# Tuning a nanobody against an NTF2 fold protein

The target is an NTF2 fold domain-containing protein from Flavobacteriia, and the sequence here may be just one domain of it. The binding site combines its N-terminal tail, one face of a helix, and a loop running into a strand near the C-terminus.

Target: MESPLIPKKENAIDYAENILFELYGKEKIQYEKPYQIHLICDYWIMTGTLPKGMKGGTFELVFDSWNGKILILKHGK

Starting binder, a 116-residue nanobody: QVQLVESGGGLVQPRGSLRLSCAASGFTSRISFVSWYRQAPGKEREMVSTILIYNGRSNYSDSVKGRFTISRDNAKNTVYLHMNSLKPEDTAVYYCNANVLLLEPWGQGTQVTVSS

Co-folded model of the target and the binder:
């Protein structure tokens, strides 16, 4: 393989937002900024921040940096 | 949900070309990437190429790099595999696979045969 399809943090945020906006709506996800995002063992791990005064949690999204395969995708409870 | 249908396979001479199509239907806006895989008789299914739908970034296995090109037409919900400089070793059933949230639907496959 040449290189990861999602090599940098900026690429990971764009990829993740495309998924999260489609599934949960752009405005909802933007209100859950700032994002926490880390590359660990070739996996991007991304979580949101629960808006102040809100309940139910925020999102968690984990995907492979090499091919984009989604391993974890959930939002709140 | 998402259904995938491959087409464009067939019999071709060495050094020939083919274009495979992977047409998607259903909730296609939820497709994050599409990959082509191939499986020759007696061998494990292997990745050929992957394309991210939202921006078109792509990669290729070493065995096809420089000969095959993956592309997308989001208006038609279709991903293509343009295969050039075909070799007998490229003979296989070609499958498209999509990543749709936590699901990975597969197409039925299309046979590509490169005569020896």
């Amino acid at each position: 393989m040449e290189s990861p399809l999602i090599p940098k943090k900026e690429n990971a945020i764009d990829y993740a937002e495309n998924i999260l906006f489609e599934l949960y709506g752009k405005e909802k996800i933007q209100y859950e900024k700032p994002y926490q995002i880390h590359l660990i063992c070739d996996y991007w791990i991304m979580t949101g921040t629960l808006p102040k005064g809100m309940k139910g949690g925020t999102f968690e999204l984990v995907f492979d940096s090499w091919n984009g395969k989604i391993l974890i995708l959930k939002h709140g409870k | 949900q998402v259904q995938l249908v491959e087409s464009g396979g067939g019999l071709v001479q060495p050094r020939g070309s083919l274009r495979l199509s992977c047409a998607a239907s259903g909730f296609t806006s939820r497709i994050s990437f599409v990959s082509w895989y191939r499986q020759a008789p007696g061998k494990e299914r292997e990745m050929v190429s992957t394309i991210l739908i939202y921006n078109g970034r792509s990669n290729y296995s070493d065995s096809v790099k420089g000969r095959f090109t993956i592309s997308r037409d989001n208006a038609k919900n279709t991903v293509y595999l343009h295969m050039n400089s075909l070799k007998p070793e490229d003979t296989a059933v070609y499958y498209c696979n999509a990543n749709v949230l936590l699901l990975e639907p597969w197409g039925q496959g299309t046979q590509v045969t490169v005569s020896s």

All structures and binding outcomes here are computed, and none has been measured. Numbering runs sequentially along each chain and follows no antibody scheme.

Each round mutates the reference, meaning the best design so far. Mutations carry forward only when predicted binding improves.

## Round 1: T50P

The binder's T50, in CDR2, rests against L5 in the target's tail. Suppose it were proline. Would the nanobody become a poorer binder?

Result: Yes, a predicted poorer one. P50 touches target M1 and L5, while binder N59 trades its L5 contact for a hydrogen bond to the target's S3 backbone. These contacts do not explain the decline.

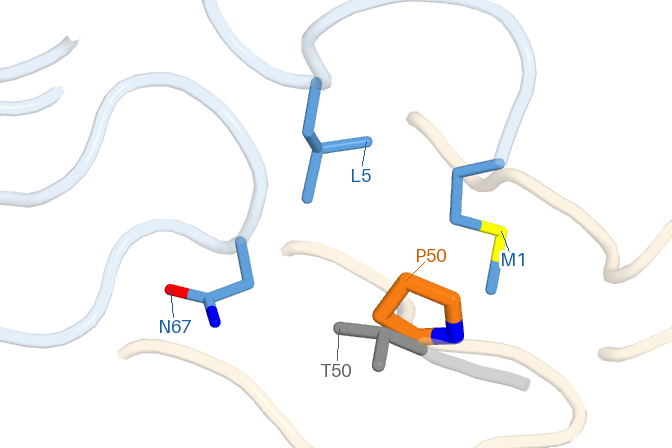
T50P beside target M1, L5 and N67, with the old side chain gray, the new one orange and target residues blue. Throughout, dashed lines are the polar contacts of just the one model drawn; the description keeps to bonds found in a majority of the models.

## Round 2: N99D

In CDR3, binder N99 only grazes target Y15, G68, K69 and I70. Might the N99D variant be expected to bind more poorly?

Result: Yes, poorer binding is expected. The model cannot place this variant reliably, so its contacts are unknown. A partly buried charge may be costly here, even near a lysine.

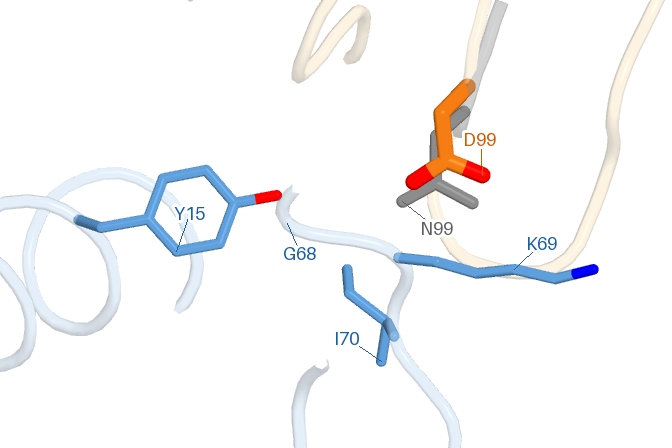
N99D with target Y15, G68, K69 and I70.

## Round 3: L52M

Binder L52, in CDR2, leans on target L5. Does L52M undermine what the reference already does well?

Result: Yes, the prediction is that it does. Methionine reaches target L5, I6 and Y15, but binder Y54 loses touch with target N18. Perhaps the longer, more flexible chain unsettles its neighbor.

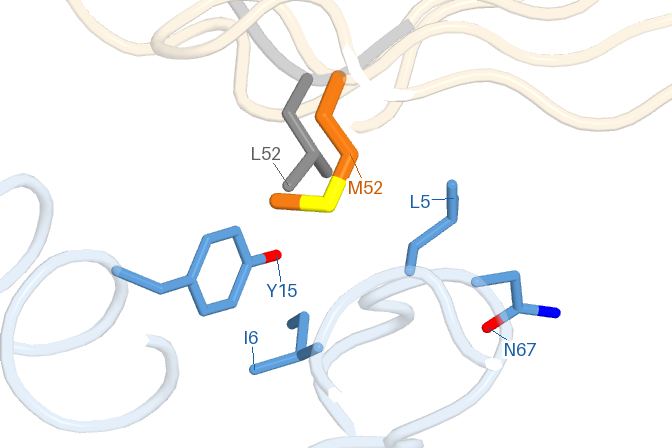
L52M with target L5, I6, Y15 and N67.

## Round 4: F33W

Binder F33, in CDR1, lies against the target loop at N67, G68 and K69. What is the verdict on F33W: a help, a hindrance, or neither?

Result: A predicted hindrance. Tryptophan hydrogen-bonds to the target's G68 backbone but loses N67, and binder L102 leaves target I70. The larger ring may crowd the loop.

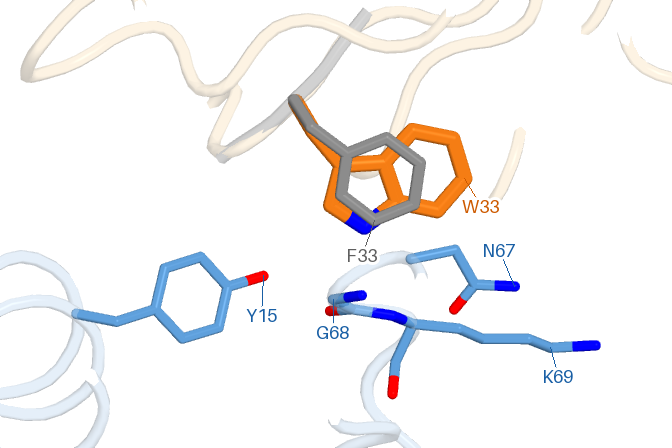
F33W with target Y15, N67, G68 and K69.

## Round 5: F33N

F33N replaces that same ring, which covers target N67 through K69, with a small amide. Does it disrupt association?

Result: No, modelled association is promoted, and F33N joins the reference. N33 hydrogen-bonds to target Y15, K69 and the G68 backbone, although binder E104 loses its salt bridge to K69. This polar patch seems to prefer a compact group that both donates and accepts hydrogen bonds.

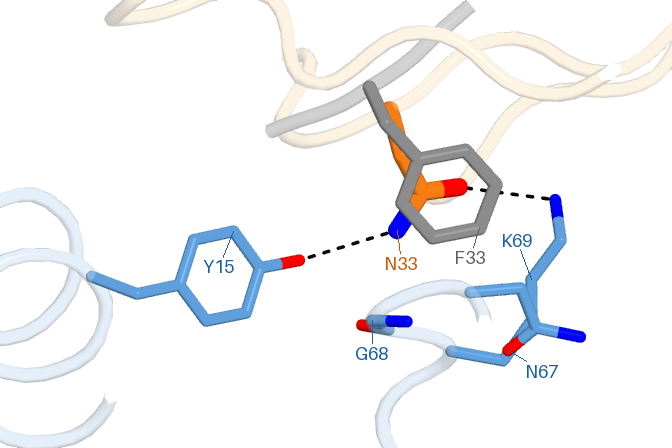
F33N with target Y15, N67, G68 and K69.

## Round 6: N33D

Binder N33 now links target Y15, G68 and K69. Up, down, or flat: binding after N33D?

Result: Sharply down in the prediction, with no trustworthy pose to inspect. Aspartate has nearly the same shape but adds a charge and cannot donate a hydrogen bond to a backbone carbonyl. Either difference could matter.

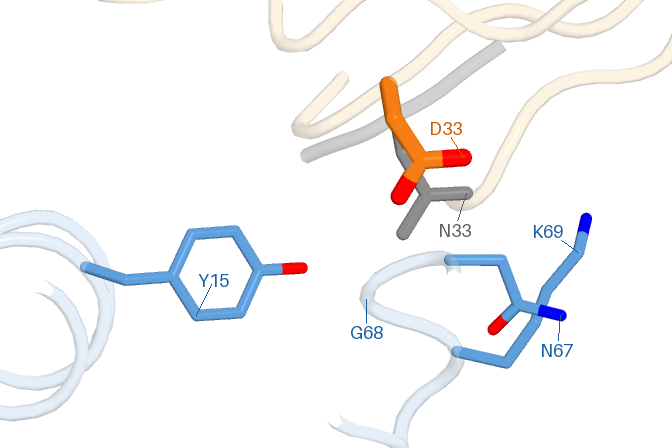
N33D with target Y15, N67, G68 and K69.

## Round 7: S35E

Binder S35, at the end of CDR1, hydrogen-bonds to target K69. With glutamate there, would this be a poorer binder?

Result: Yes, it is predicted to be. E35 forms a salt bridge with K69, but binder N33 loses its bonds to target Y15 and G68. The new pairing probably fails to repay that disturbance.

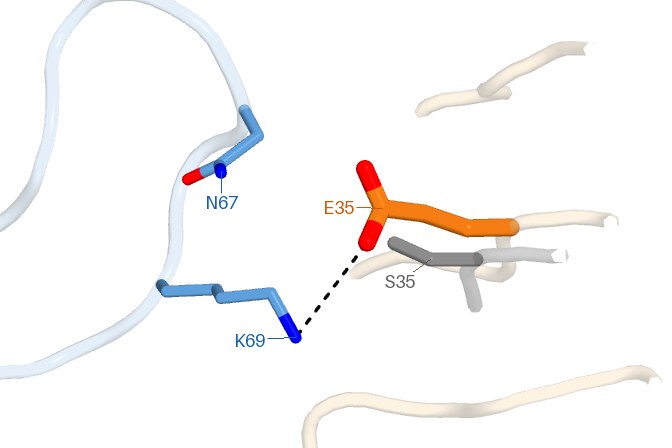
S35E with target N67 and K69.

## Round 8: N99W

In the current reference, binder N99 contacts target K69 and I70 and hydrogen-bonds to the I70 backbone. Might N99W bind more poorly?

Result: Yes, far poorer binding is expected. Tryptophan keeps only the K69 contact, and binder N33 loses its bond to that lysine. The space appears too tight for such a large ring.

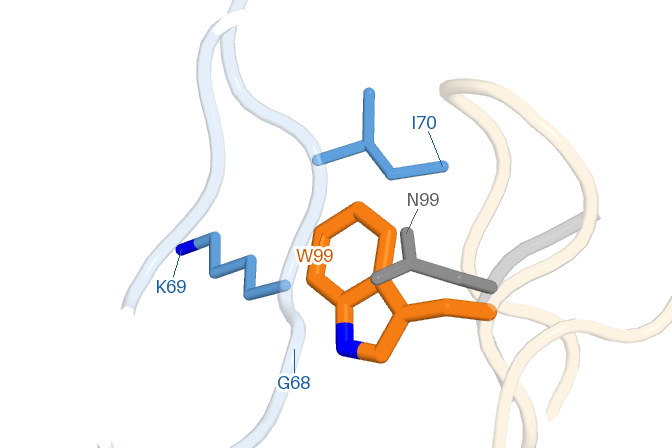
N99W with target G68, K69 and I70.

## Round 9: S32I

Binder S32, in CDR1, sits against Y15 and I19 on the target helix. Does S32I undermine the reference?

Result: No, it keeps pace in the model. Isoleucine touches the same two residues while nearby hydrogen bonds reshuffle. Added hydrophobicity alone seems to buy little.

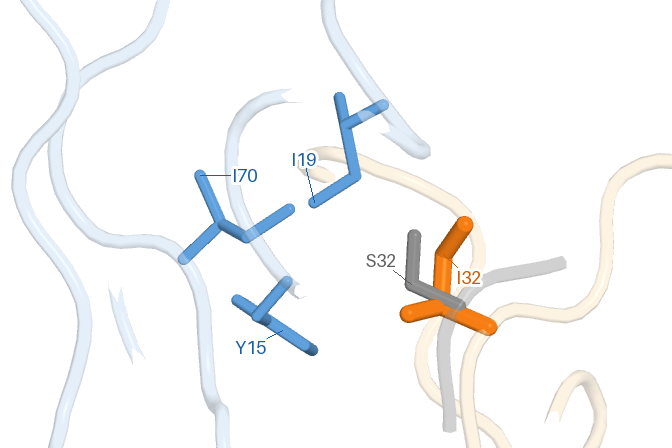
S32I with target Y15, I19 and I70.

## Round 10: N33Y

N33Y puts a hydroxyl-bearing ring where the binder's amide bonds to target Y15, G68 and K69. Help, hindrance, or neither?

Result: A computed hindrance. Tyrosine lies along target N67 through K69, much as phenylalanine did, and makes none of the amide's hydrogen bonds. Its hydroxyl is probably too far out to substitute.

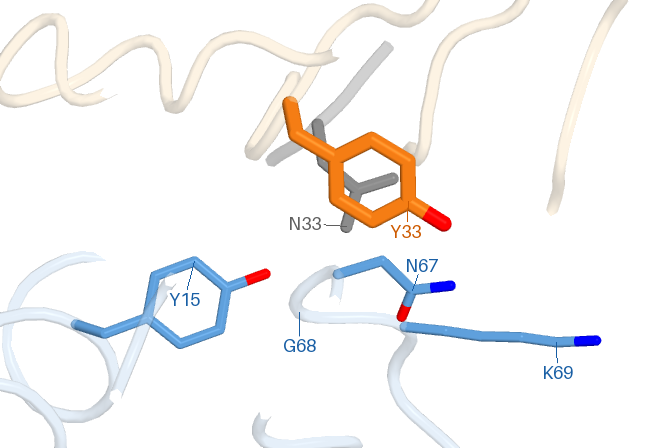
N33Y with target Y15, N67, G68 and K69.

## Round 11: L102F

Binder L102, in CDR3, nestles against target I70, I72 and L73. Does L102F disrupt association?

Result: No, predicted association is essentially unaffected. Phenylalanine keeps L73 and exchanges the two isoleucines for target L23. This greasy patch apparently accepts either shape.

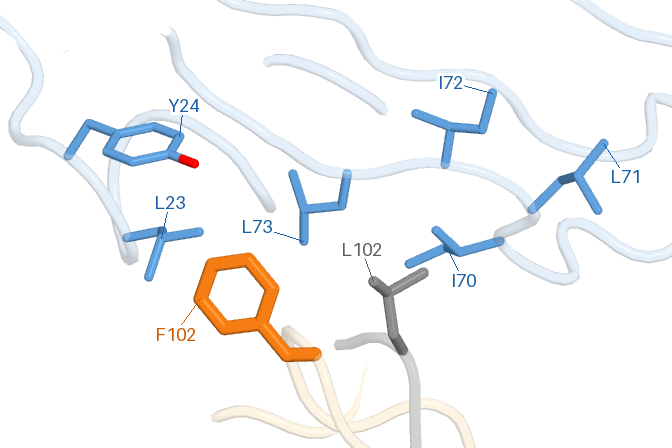
L102F with target L23, Y24, I70, L71, I72 and L73.

## Round 12: L101G

Next door, binder L101 contacts target L23 and L73. Up, down, or flat after L101G?

Result: Up, by prediction, and L101G enters the reference. Glycine hardly reaches the target, and binder L102 loses target I70 and I72, while binder R30 gains L23 and M47 gains K69. The contacts offer no clear explanation, though glycine may let CDR3 turn with less strain.

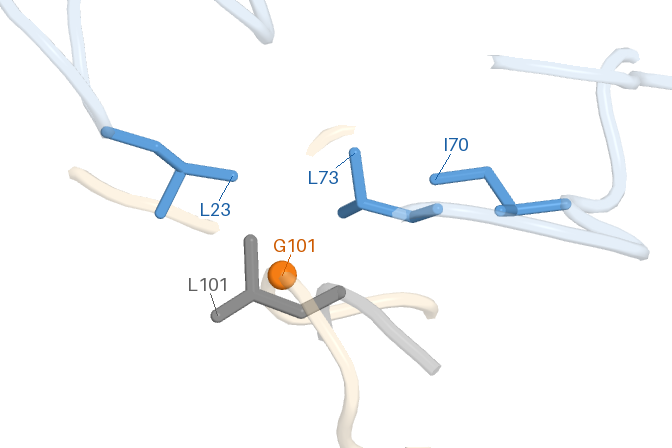
L101G with target L23, I70 and L73.

## Round 13: L103R

Binder L103, also in CDR3, makes no lasting contact with the target. Suppose it were arginine. Would binding be poorer?

Result: No, it is predicted to be about as good as before. Arginine finds no steady partner either, which suggests this position lies outside the interface.

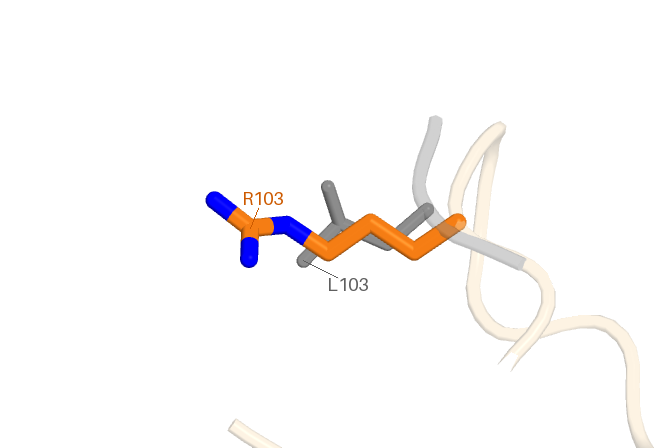
L103R, with no target residue close enough to draw.

## Round 14: Y54F

Binder Y54, in CDR2, lies across D14, Y15 and N18 of the target helix. Might Y54F be expected to bind more poorly?

Result: No, predicted binding is similar. Phenylalanine keeps all three partners, so the hydroxyl looks dispensable.

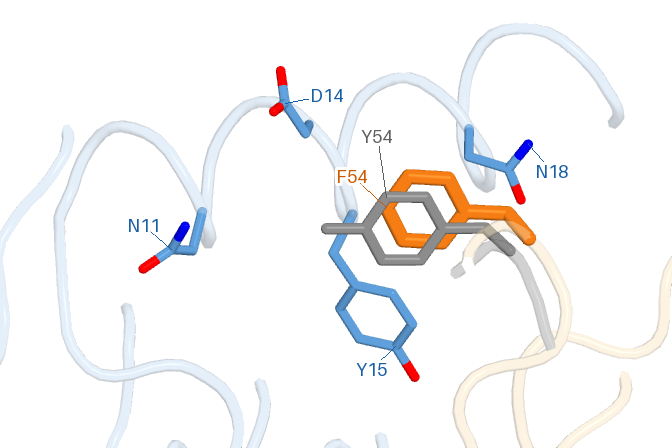
Y54F with target N11, D14, Y15 and N18.

## Round 15: E104Y

In CDR3, binder E104 now just brushes target K69. Does E104Y undermine the reference?

Result: No, computed binding keeps pace. Tyrosine rests on K69 and hydrogen-bonds to the target's I70 backbone, but binder N33 and M47 stop packing against K69. The gains and losses may cancel.

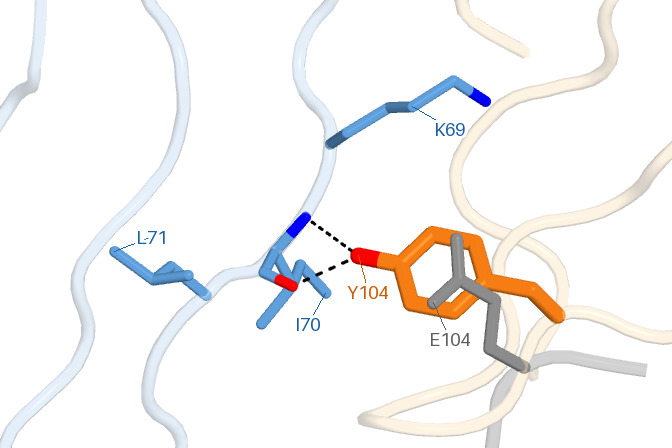
E104Y with target K69, I70 and L71.

## Round 16: S32Y/Y54F

Both positions face the target helix, binder S32 at Y15 and I19, and binder Y54 at D14, Y15 and N18. Is S32Y/Y54F a help, a hindrance, or neither?

Result: A predicted help, and both mutations are kept. Y32 meets target I19 and L23 and hydrogen-bonds to E22, while F54 keeps the same partners. Because Y54F alone was neutral, S32Y is the likelier contributor, though it is never tested separately. Tyrosine offers a reach and a polar tip that isoleucine lacks.

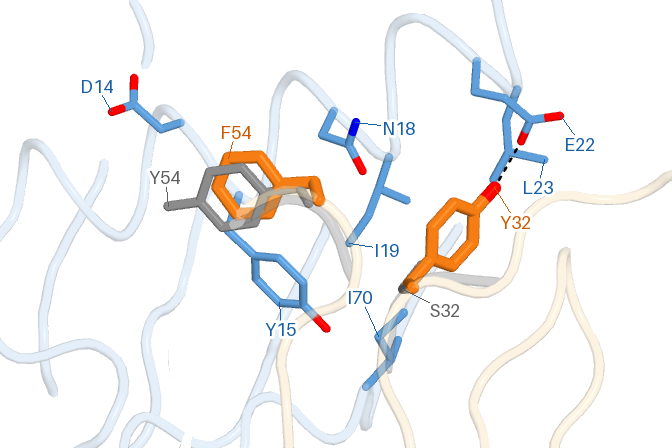
S32Y/Y54F with target D14, Y15, N18, I19, E22, L23 and I70.

## Round 17: T50P

In this reference, binder T50 touches target N67 and hydrogen-bonds to its backbone. Does T50P disrupt association here?

Result: No, predicted association is promoted, and T50P is adopted. Proline gives up the hydrogen bond but contacts target M1, L5 and N67, spanning tail and loop. In round 1 it lacked the N67 contact, so the intervening mutations may have brought that loop within reach.

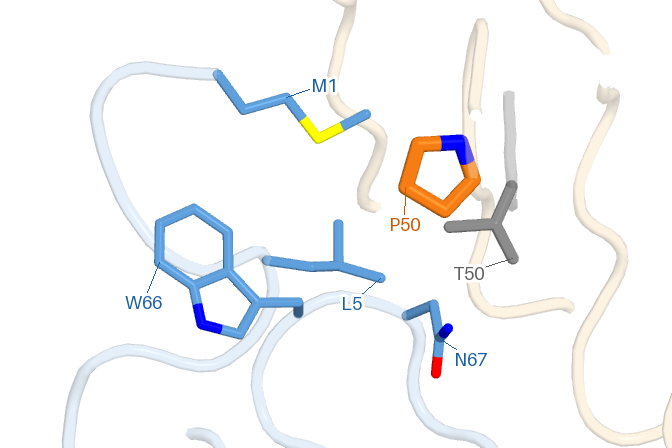
T50P with target M1, L5, W66 and N67.

## Round 18: S35G

Binder S35 still hydrogen-bonds to target K69. Up, down, or flat after S35G?

Result: Flat, as modelled. Glycine makes no steady contact, but binder Y37 now meets K69, possibly making up for the lost bond.

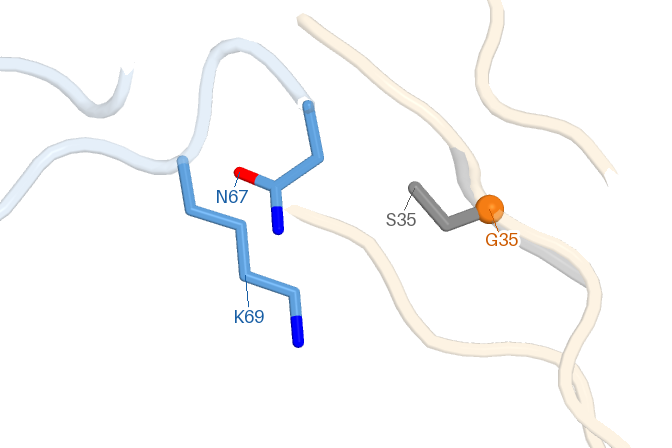
S35G with target N67 and K69.

## What this target wants

The best design is the reference from round 17, carrying S32Y/F33N/T50P/Y54F/L101G. It is predicted to bind far better than the start, with a confidently modelled interface.

Final binder: QVQLVESGGGLVQPRGSLRLSCAASGFTSRIYNVSWYRQAPGKEREMVSPILIFNGRSNYSDSVKGRFTISRDNAKNTVYLHMNSLKPEDTAVYYCNANVGLLEPWGQGTQVTVSS

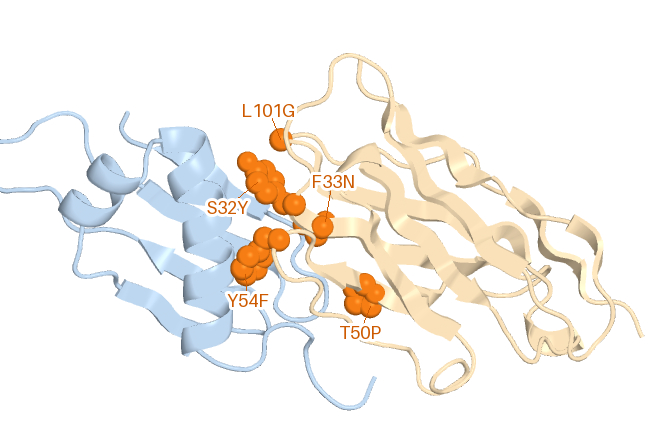
The final complex, with the target pale blue, the binder pale orange and the side chains that differ from the start as orange spheres.

At the target's G68–I70 loop, the predictions favor compact, neutral polar groups. Binder N33 bonds to target Y15 and the G68 backbone, and N99 to the I70 backbone. Position 35 works as serine or glycine.

Along the target helix, they favor aromatics: tyrosine at binder position 32, reaching I19 and E22, and either tyrosine or phenylalanine at 54. The target's tail suits binder L52 and R57, with proline at 50 favored only alongside the other mutations. In CDR3, glycine beats leucine at 101, leucine or phenylalanine at 102 covers target L73, and 103 and 104 tolerate the changes tried.

The predictions argue against large rings at binder positions 33 and 99, and against methionine at 52. They also disfavor acids at 33, 35 and 99, however inviting the target's K69 looks.